# A minibinder for bacterial molybdenum-pterin-binding protein 2

The surface that this minibinder covered on bacterial molybdenum-pterin-binding protein 2 consisted mainly of β-strands, bordered by loops and helical segments. It mixed valine, alanine and methionine side chains with polar and charged groups.

Target sequence: MKTSLRNHLKGKIVNIIRGQVVSEIEIETAAGTVASMITTHSLDHLEFKVGDSALAVVKATEVGVEKP

Starting binder, 79 residues: SNNIRFVQFNPAMDDPDLTLEEKLIALEDMAEKYKEISARTDDKAQLRIMKSQLKDYVDEVKAAAGGSVDFSYYDRVLQ

A model of the two together, with the target as the first chain:
Amino acid sequence: MKTSLRNHLKGKIVNIIRGQVVSEIEIETAAGTVASMITTHSLDHLEFKVGDSALAVVKATEVGVEKP
Amino acid sequence: SNNIRFVQFNPAMDDPDLTLEEKLIALEDMAEKYKEISARTDDKAQLRIMKSQLKDYVDEVKAAAGGSVDFSYYDRVLQ
Repeated sequence: MKTSLRNHLKGKIVNIIRGQVVSEIEIETAAGTVASMITTHSLDHLEFKVGDSALAVVKATEVGVEKP
Repeated sequence: SNNIRFVQFNPAMDDPDLTLEEKLIALEDMAEKYKEISARTDDKAQLRIMKSQLKDYVDEVKAAAGGSVDFSYYDRVLQ
């Protein structure tokens, strides 16, 4: 397995918190609500809006495992 | 426990062309979010990943700054 593989979580953007340089996008997925920090430039360039369908991308190396 | 989990905590992943000033602002935002989340959640796996991404970005911005900026605040946050 390649360590650079990514997992895609399909969802809908439910909140955008705009900052000067950094923005937060919150995506509701079947696995729960997840967040991503992106640059505000990328937010504007890609024209993300609340209500849009989006893919939350998670690197495989950044998925932790815990026992409940 | 909090309902929202960060899947990308380093904003530079999508935009590598930030100026040094923008990188410093992004570091401050990352550190403040890390502190906020660590004060109100027991999600140790999430906190460890957020801490690691903050540390990596601190190191990247230190290298870019060439010794012109004091990063001691982030040493304390990362303890």

All structures and outcomes here were computed by modelling and assessing the interface, and none was measured.

In the starting model, a binder strand spanning residues 6 to 9 formed backbone hydrogen bonds with the target strand carrying Ala35 and Met37. The binder's first helix lay near target Val21 and Glu24, and its second near target Glu62 and Glu66. Each design was compared with the parent sequence, meaning the best one up to that point.

## Valine in place of Phe6

Valine in place of binder Phe6 made no appreciable predicted difference, and the parent sequence stood. The ring had rested against target Glu24, Ala35 and Met37, whereas valine only grazed Ala35. The contacts did not explain why this was tolerated, although valine's preference for strands may have compensated.

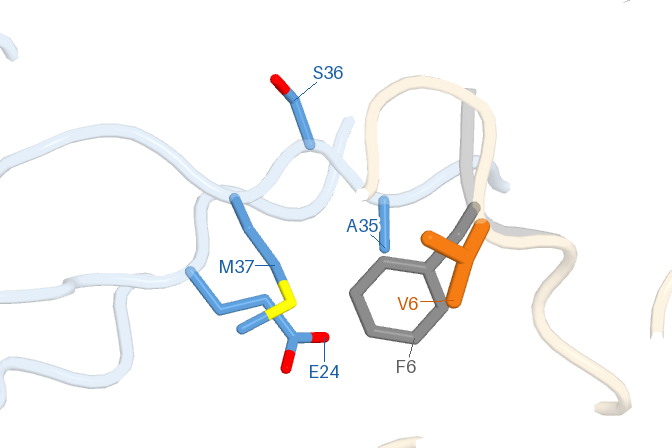
Valine (orange) in place of Phe6 (gray), with target Glu24, Ala35, Ser36 and Met37 in blue. Throughout, dashed lines are the polar contacts of just the one model drawn; the text counts only contacts that most of the models share.

## Phenylalanine in place of Val7, serine in place of Asp43

Phenylalanine in place of Val7 and serine in place of Asp43 gave a predicted gain, and both were carried forward. Val7 had faced target Val34 and Val58, but the new ring met target Glu24 and Ala35, previously partners of binder Phe6. This suggested that the strand had shifted register.

Ser43, in a loop, hydrogen-bonded to target Glu66, where aspartate had brought two negative charges together. Either change could have helped, despite the loss of a hydrogen bond from binder Asp15 to target Thr39.

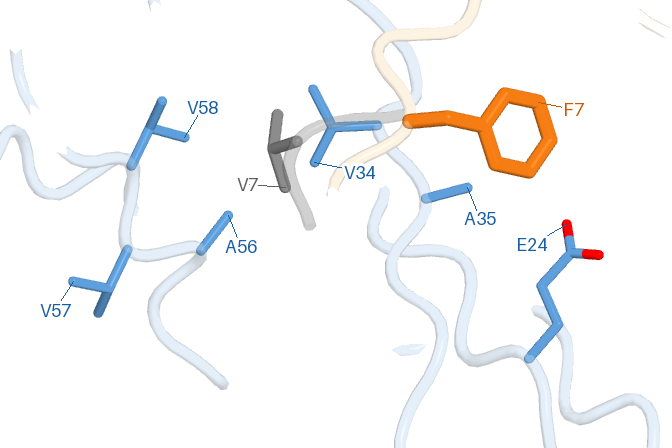
Phenylalanine in place of Val7, near target Glu24, Val34, Ala35 and Val58.

## Aspartate in place of Met13

A predicted gain followed from aspartate in place of Met13, and this design became the parent sequence. The loop methionine had leaned on target Val22, while aspartate lay just within reach of target Lys59, probably benefiting from the opposite charge. In the first helix, binder Ile25 and Ala26 also reached target Gln20 and Val22, respectively.

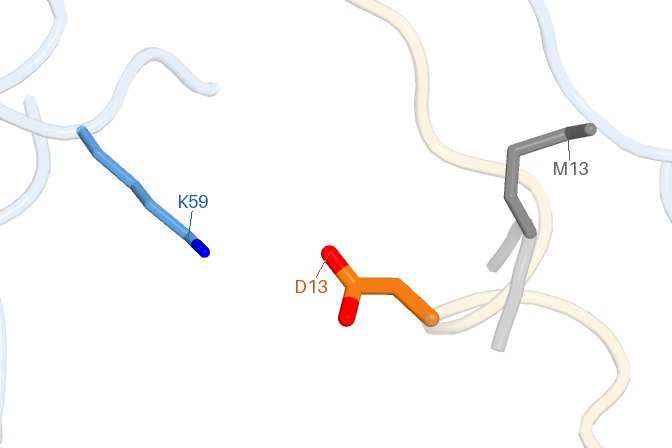
Aspartate in place of Met13 near target Lys59, with the old binder laid onto the new pose.

## Proline in place of Lys44, lysine in place of Glu60

Proline in place of Lys44 with lysine in place of Glu60 produced a predicted loss and was set aside. In the second helix, position 44 gave up its backbone hydrogen bond to target Glu66, while position 60 had no lasting target contact in either form. The contacts just acquired by binder Ile25 and Ala26 also disappeared. Neither change could be blamed individually.

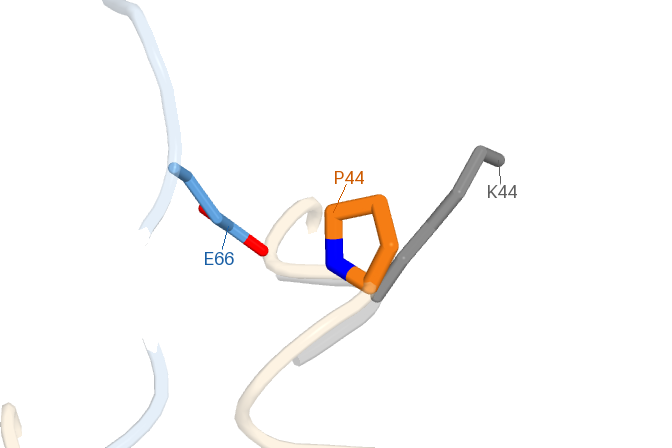
Proline in place of Lys44, beside target Glu66.

## Isoleucine in place of Gln8, alanine in place of Asp15

With isoleucine in place of Gln8 and alanine in place of Asp15, the prediction stayed level, and neither was adopted. Position 8 kept its backbone bonds to target Ala35 and Met37, trading a hydrogen bond to target Glu62 for packing against that residue and Val58. Ala15 retained little of the loop aspartate's contact with target Thr39. These effects may have cancelled.

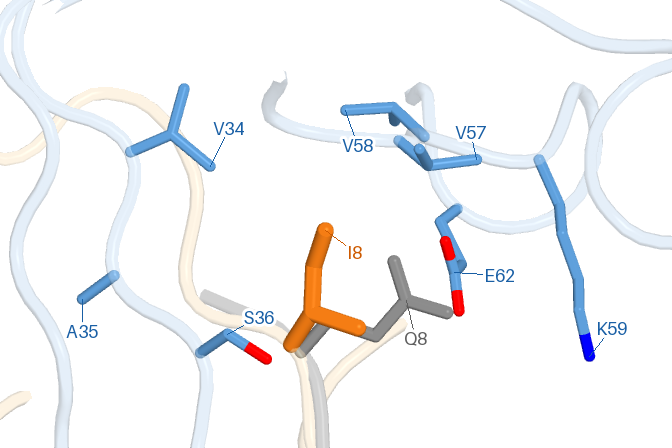
Isoleucine in place of Gln8, near target Val34, Ala35, Val58 and Glu62.

## Asparagine in place of Phe6 and Asp14

Asparagine in place of both Phe6 and Asp14 caused a large predicted loss, and the design was dropped. The binder could no longer be placed reliably. In the parent sequence, Phe6 had covered target Val34, and loop residue Asp14 had hydrogen-bonded to the backbone of target Thr39. An amide would probably suit the valine poorly and accept that bond less strongly than a carboxylate, but the two effects were not separated.

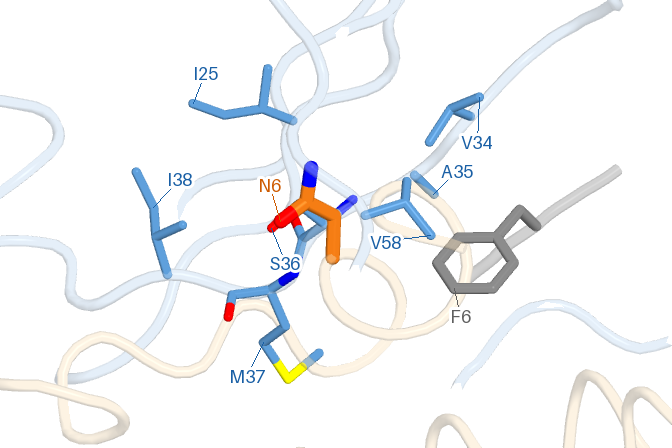
Asparagine in place of Phe6, laid onto the earlier pose near target Val34, Ala35 and Val58.

## Arginine in place of Phe6, isoleucine in place of Leu18, serine in place of Glu22

Arginine in place of Phe6, isoleucine in place of Leu18 and serine in place of Glu22 brought a large predicted loss, so none was kept. The model offered no trustworthy arrangement of the complex. Arginine put a charge where the ring had met target Val34, and the other changes altered two neighbours of target Val21. Either nonpolar patch might have suffered.

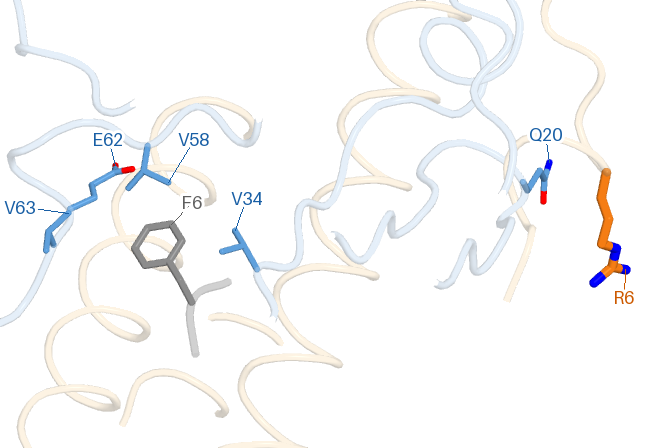
Arginine in place of Phe6, laid onto the earlier pose near target Val34, Val58 and Glu62.

## Histidine in place of Phe7, glutamine in place of Pro11

The design with histidine in place of Phe7 and glutamine in place of Pro11 was discarded after a large predicted loss. Phe7 had lain across target Glu24, Ala35 and Met37, and Pro11 against target Val22. Both replacements were more polar, a plausible mismatch for this largely hydrophobic surface, though the binder's position was too uncertain to reveal new contacts.

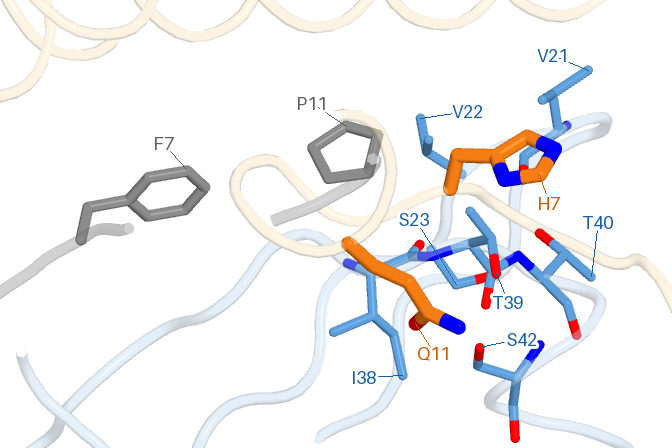
Histidine in place of Phe7 and glutamine in place of Pro11, laid onto the earlier pose with target Val22, Ile38 and Thr39.

## Isoleucine in place of Leu18, aspartate in place of Glu22

Isoleucine in place of Leu18 and aspartate in place of Glu22 led to a large predicted loss, leaving the parent sequence unchanged. Both original residues had touched target Val21. Asp22 still did so from the first helix, but Ile18, in the preceding loop, lost steady contact. Leucine's shape may have mattered, although this alone hardly explained so large an effect.

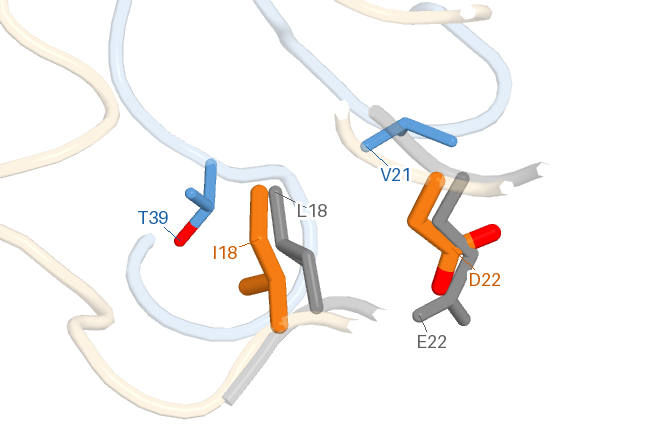
Isoleucine in place of Leu18 and aspartate in place of Glu22, with target Val21 and Thr39.

## Alanine in place of Ile4

Alanine in place of Ile4 registered a predicted loss and was not retained. Isoleucine had reached target Ala35 from the loop ahead of the binder strand, whereas alanine found no consistent partner. A methyl group was probably too short to cover this end of the paired strands.

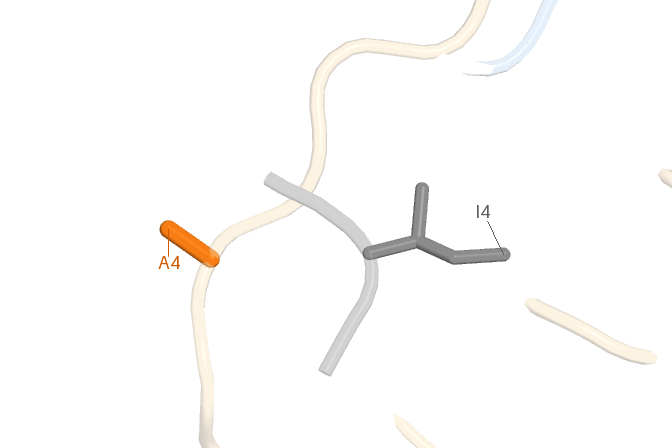
Alanine in place of Ile4, with the old binder laid onto the new pose.

## Phenylalanine in place of Gln8

Phenylalanine in place of Gln8 yielded neither a predicted gain nor a loss, so the parent sequence remained. The backbone pairing survived, and the ring settled against target Val34, Val58 and Glu62. The added nonpolar contact may only have repaid the loss of glutamine's hydrogen bond to that glutamate.

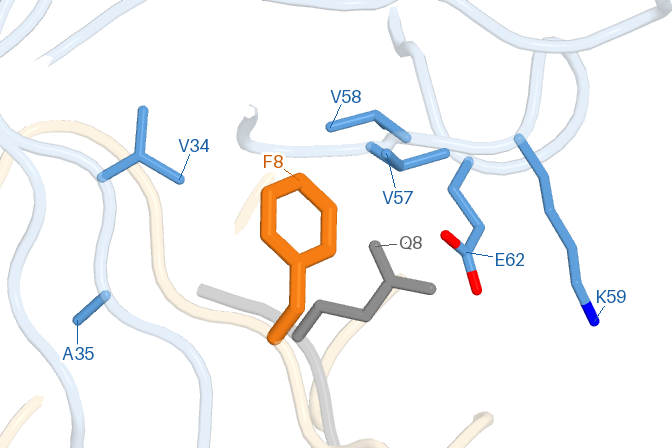
Phenylalanine in place of Gln8, near target Val34, Val58 and Glu62.

## Phenylalanine in place of Gln8, valine in place of Pro11, proline in place of Lys44

Combining phenylalanine in place of Gln8, valine in place of Pro11 and proline in place of Lys44 gave a predicted gain and a new parent sequence. Phe8 sat as it had alone, and Pro44 again lacked the bond to target Glu66. Val11 kept the loop's contact with target Val22 and added Met37, while binder Phe6 reached target Ala31.

Since Phe8 alone had been neutral and Pro44 had accompanied a loss, Val11 was a plausible contributor, but this design did not isolate it.

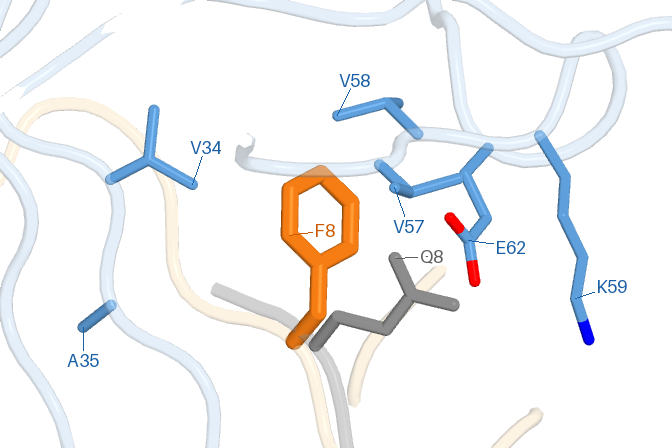
Phenylalanine in place of Gln8, with target Val34, Ala35, Val58 and Glu62.

## Proline in place of Val11, glutamate in place of Pro16, aspartate in place of Ser43

Proline in place of Val11, glutamate in place of Pro16 and aspartate in place of Ser43 resulted in a predicted loss and went no further. Pro11 only brushed target Val22, Met37 and Thr39. Glu16 lost proline's contact with target Thr39, and binder Asp14 lost its bond to that residue's backbone. Position 43 had no stable partner before or after, so the contacts pointed tentatively to the loop following the strand.

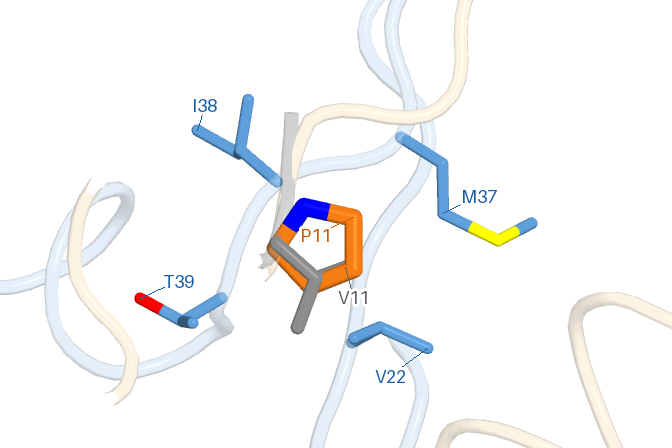
Proline in place of Val11, near target Val22, Met37, Ile38 and Thr39.

## Isoleucine in place of Phe9, histidine in place of Pro44

For isoleucine in place of Phe9 with histidine in place of Pro44, the predicted loss was large, and the parent sequence was kept. Ile9 still met target Met37 from the strand, and His44 restored a backbone bond to target Glu66, so the contacts left the result unexplained. Aromatic rings often interact favorably with methionine sulfur, which offered one possible reason.

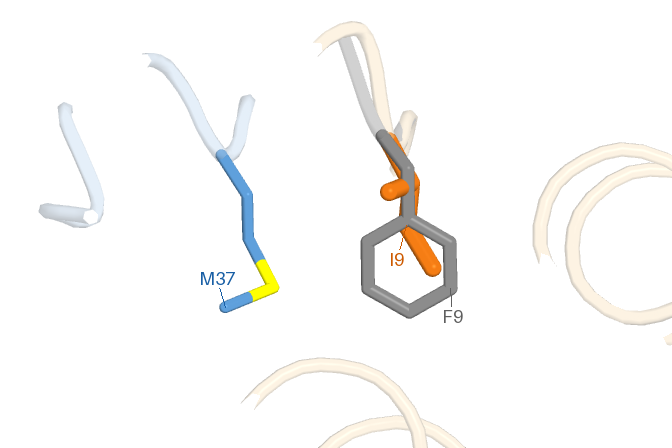
Isoleucine in place of Phe9, beside target Met37.

## Tyrosine in place of Ile49

Tyrosine in place of Ile49 showed a predicted loss and was rejected. Both side chains pressed against target Glu62 from the second helix. Tyrosine added a hydrogen bond to it, but binder Gln53 lost its own, suggesting that the bulkier residue displaced an existing partner.

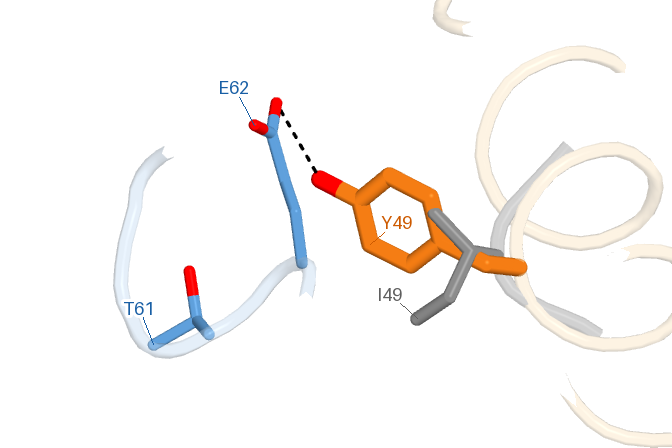
Tyrosine in place of Ile49, near target Thr61 and Glu62.

## Valine in place of Phe8, serine in place of Asp14, asparagine in place of Ile49

Valine in place of Phe8, serine in place of Asp14 and asparagine in place of Ile49 left the prediction essentially unchanged and were not carried forward. Val8 preserved the strand pairing but lost target Val34 and Val58, while binder Phe6 gained contact with the latter. Ser14 kept the bond to the backbone of target Thr39, and Asn49 stayed against target Glu62. Preserving these interactions may have been enough.

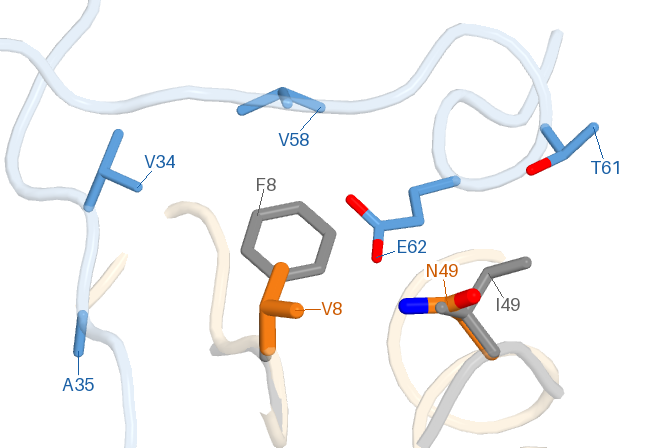
Valine in place of Phe8 and asparagine in place of Ile49, with target Val34, Val58 and Glu62.

## Valine in place of Phe7

Valine in place of Phe7 incurred a predicted loss, so phenylalanine stayed. The ring had spanned target Glu24, Ala35 and Met37, but valine reached only Ala35. Binder Val11 and Met30 also lost touch with target Met37. This single change supported the inference that the ring both covered the target strand and helped organize neighbouring contacts.

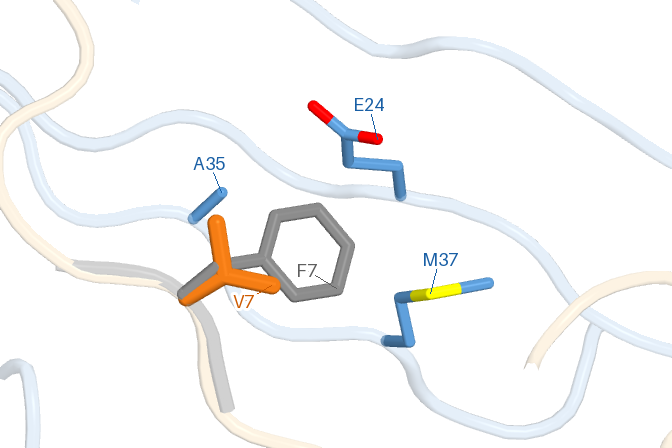
Valine in place of Phe7, near target Glu24, Ala35 and Met37.

## The resulting design

The best design overall had this sequence: SNNIRFFFFNVADDDPDLTLEEKLIALEDMAEKYKEISARTDSPAQLRIMKSQLKDYVDEVKAAAGGSVDFSYYDRVLQ

It differed from the start by Phe7, Phe8, Val11, Asp13, Ser43 and Pro44, which together gave a large predicted gain and a confidently modelled interface.

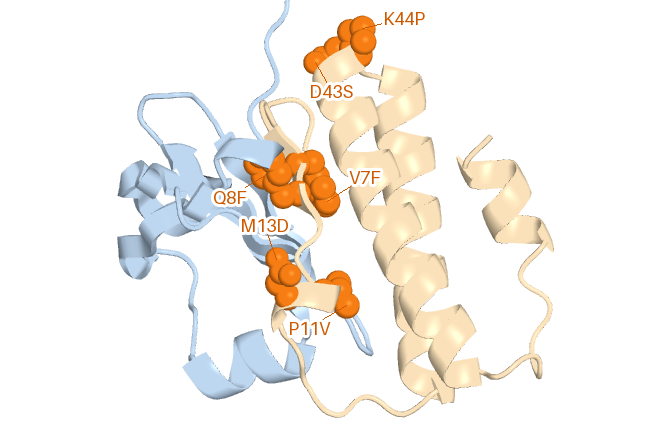
The whole final complex, with the target pale blue, the binder pale orange and side chains differing from the start as orange spheres.

## What the target asked of a binder

The predictions favored a binder strand paired with the target backbone from Thr33 to Met37 and furnished with hydrophobic side chains. Single changes supported a large aromatic residue at binder position 7, isoleucine over alanine at 4, and aspartate at 13, which formed a salt bridge with target Lys59 in the final model.

Combined changes gave less direct support for binder Phe6 against target Val34, binder Phe9 and Val11 around target Met37, and binder Leu18 beside target Val21. Position 14 appeared to suit a residue able to hydrogen-bond to target Thr39, while position 8 accepted glutamine, isoleucine, phenylalanine or valine with its backbone bonds intact.

The predictions argued against shrinking binder positions 4 and 7, against tyrosine at 49 and, more tentatively, against polar or charged replacements at 6, 7 and 11.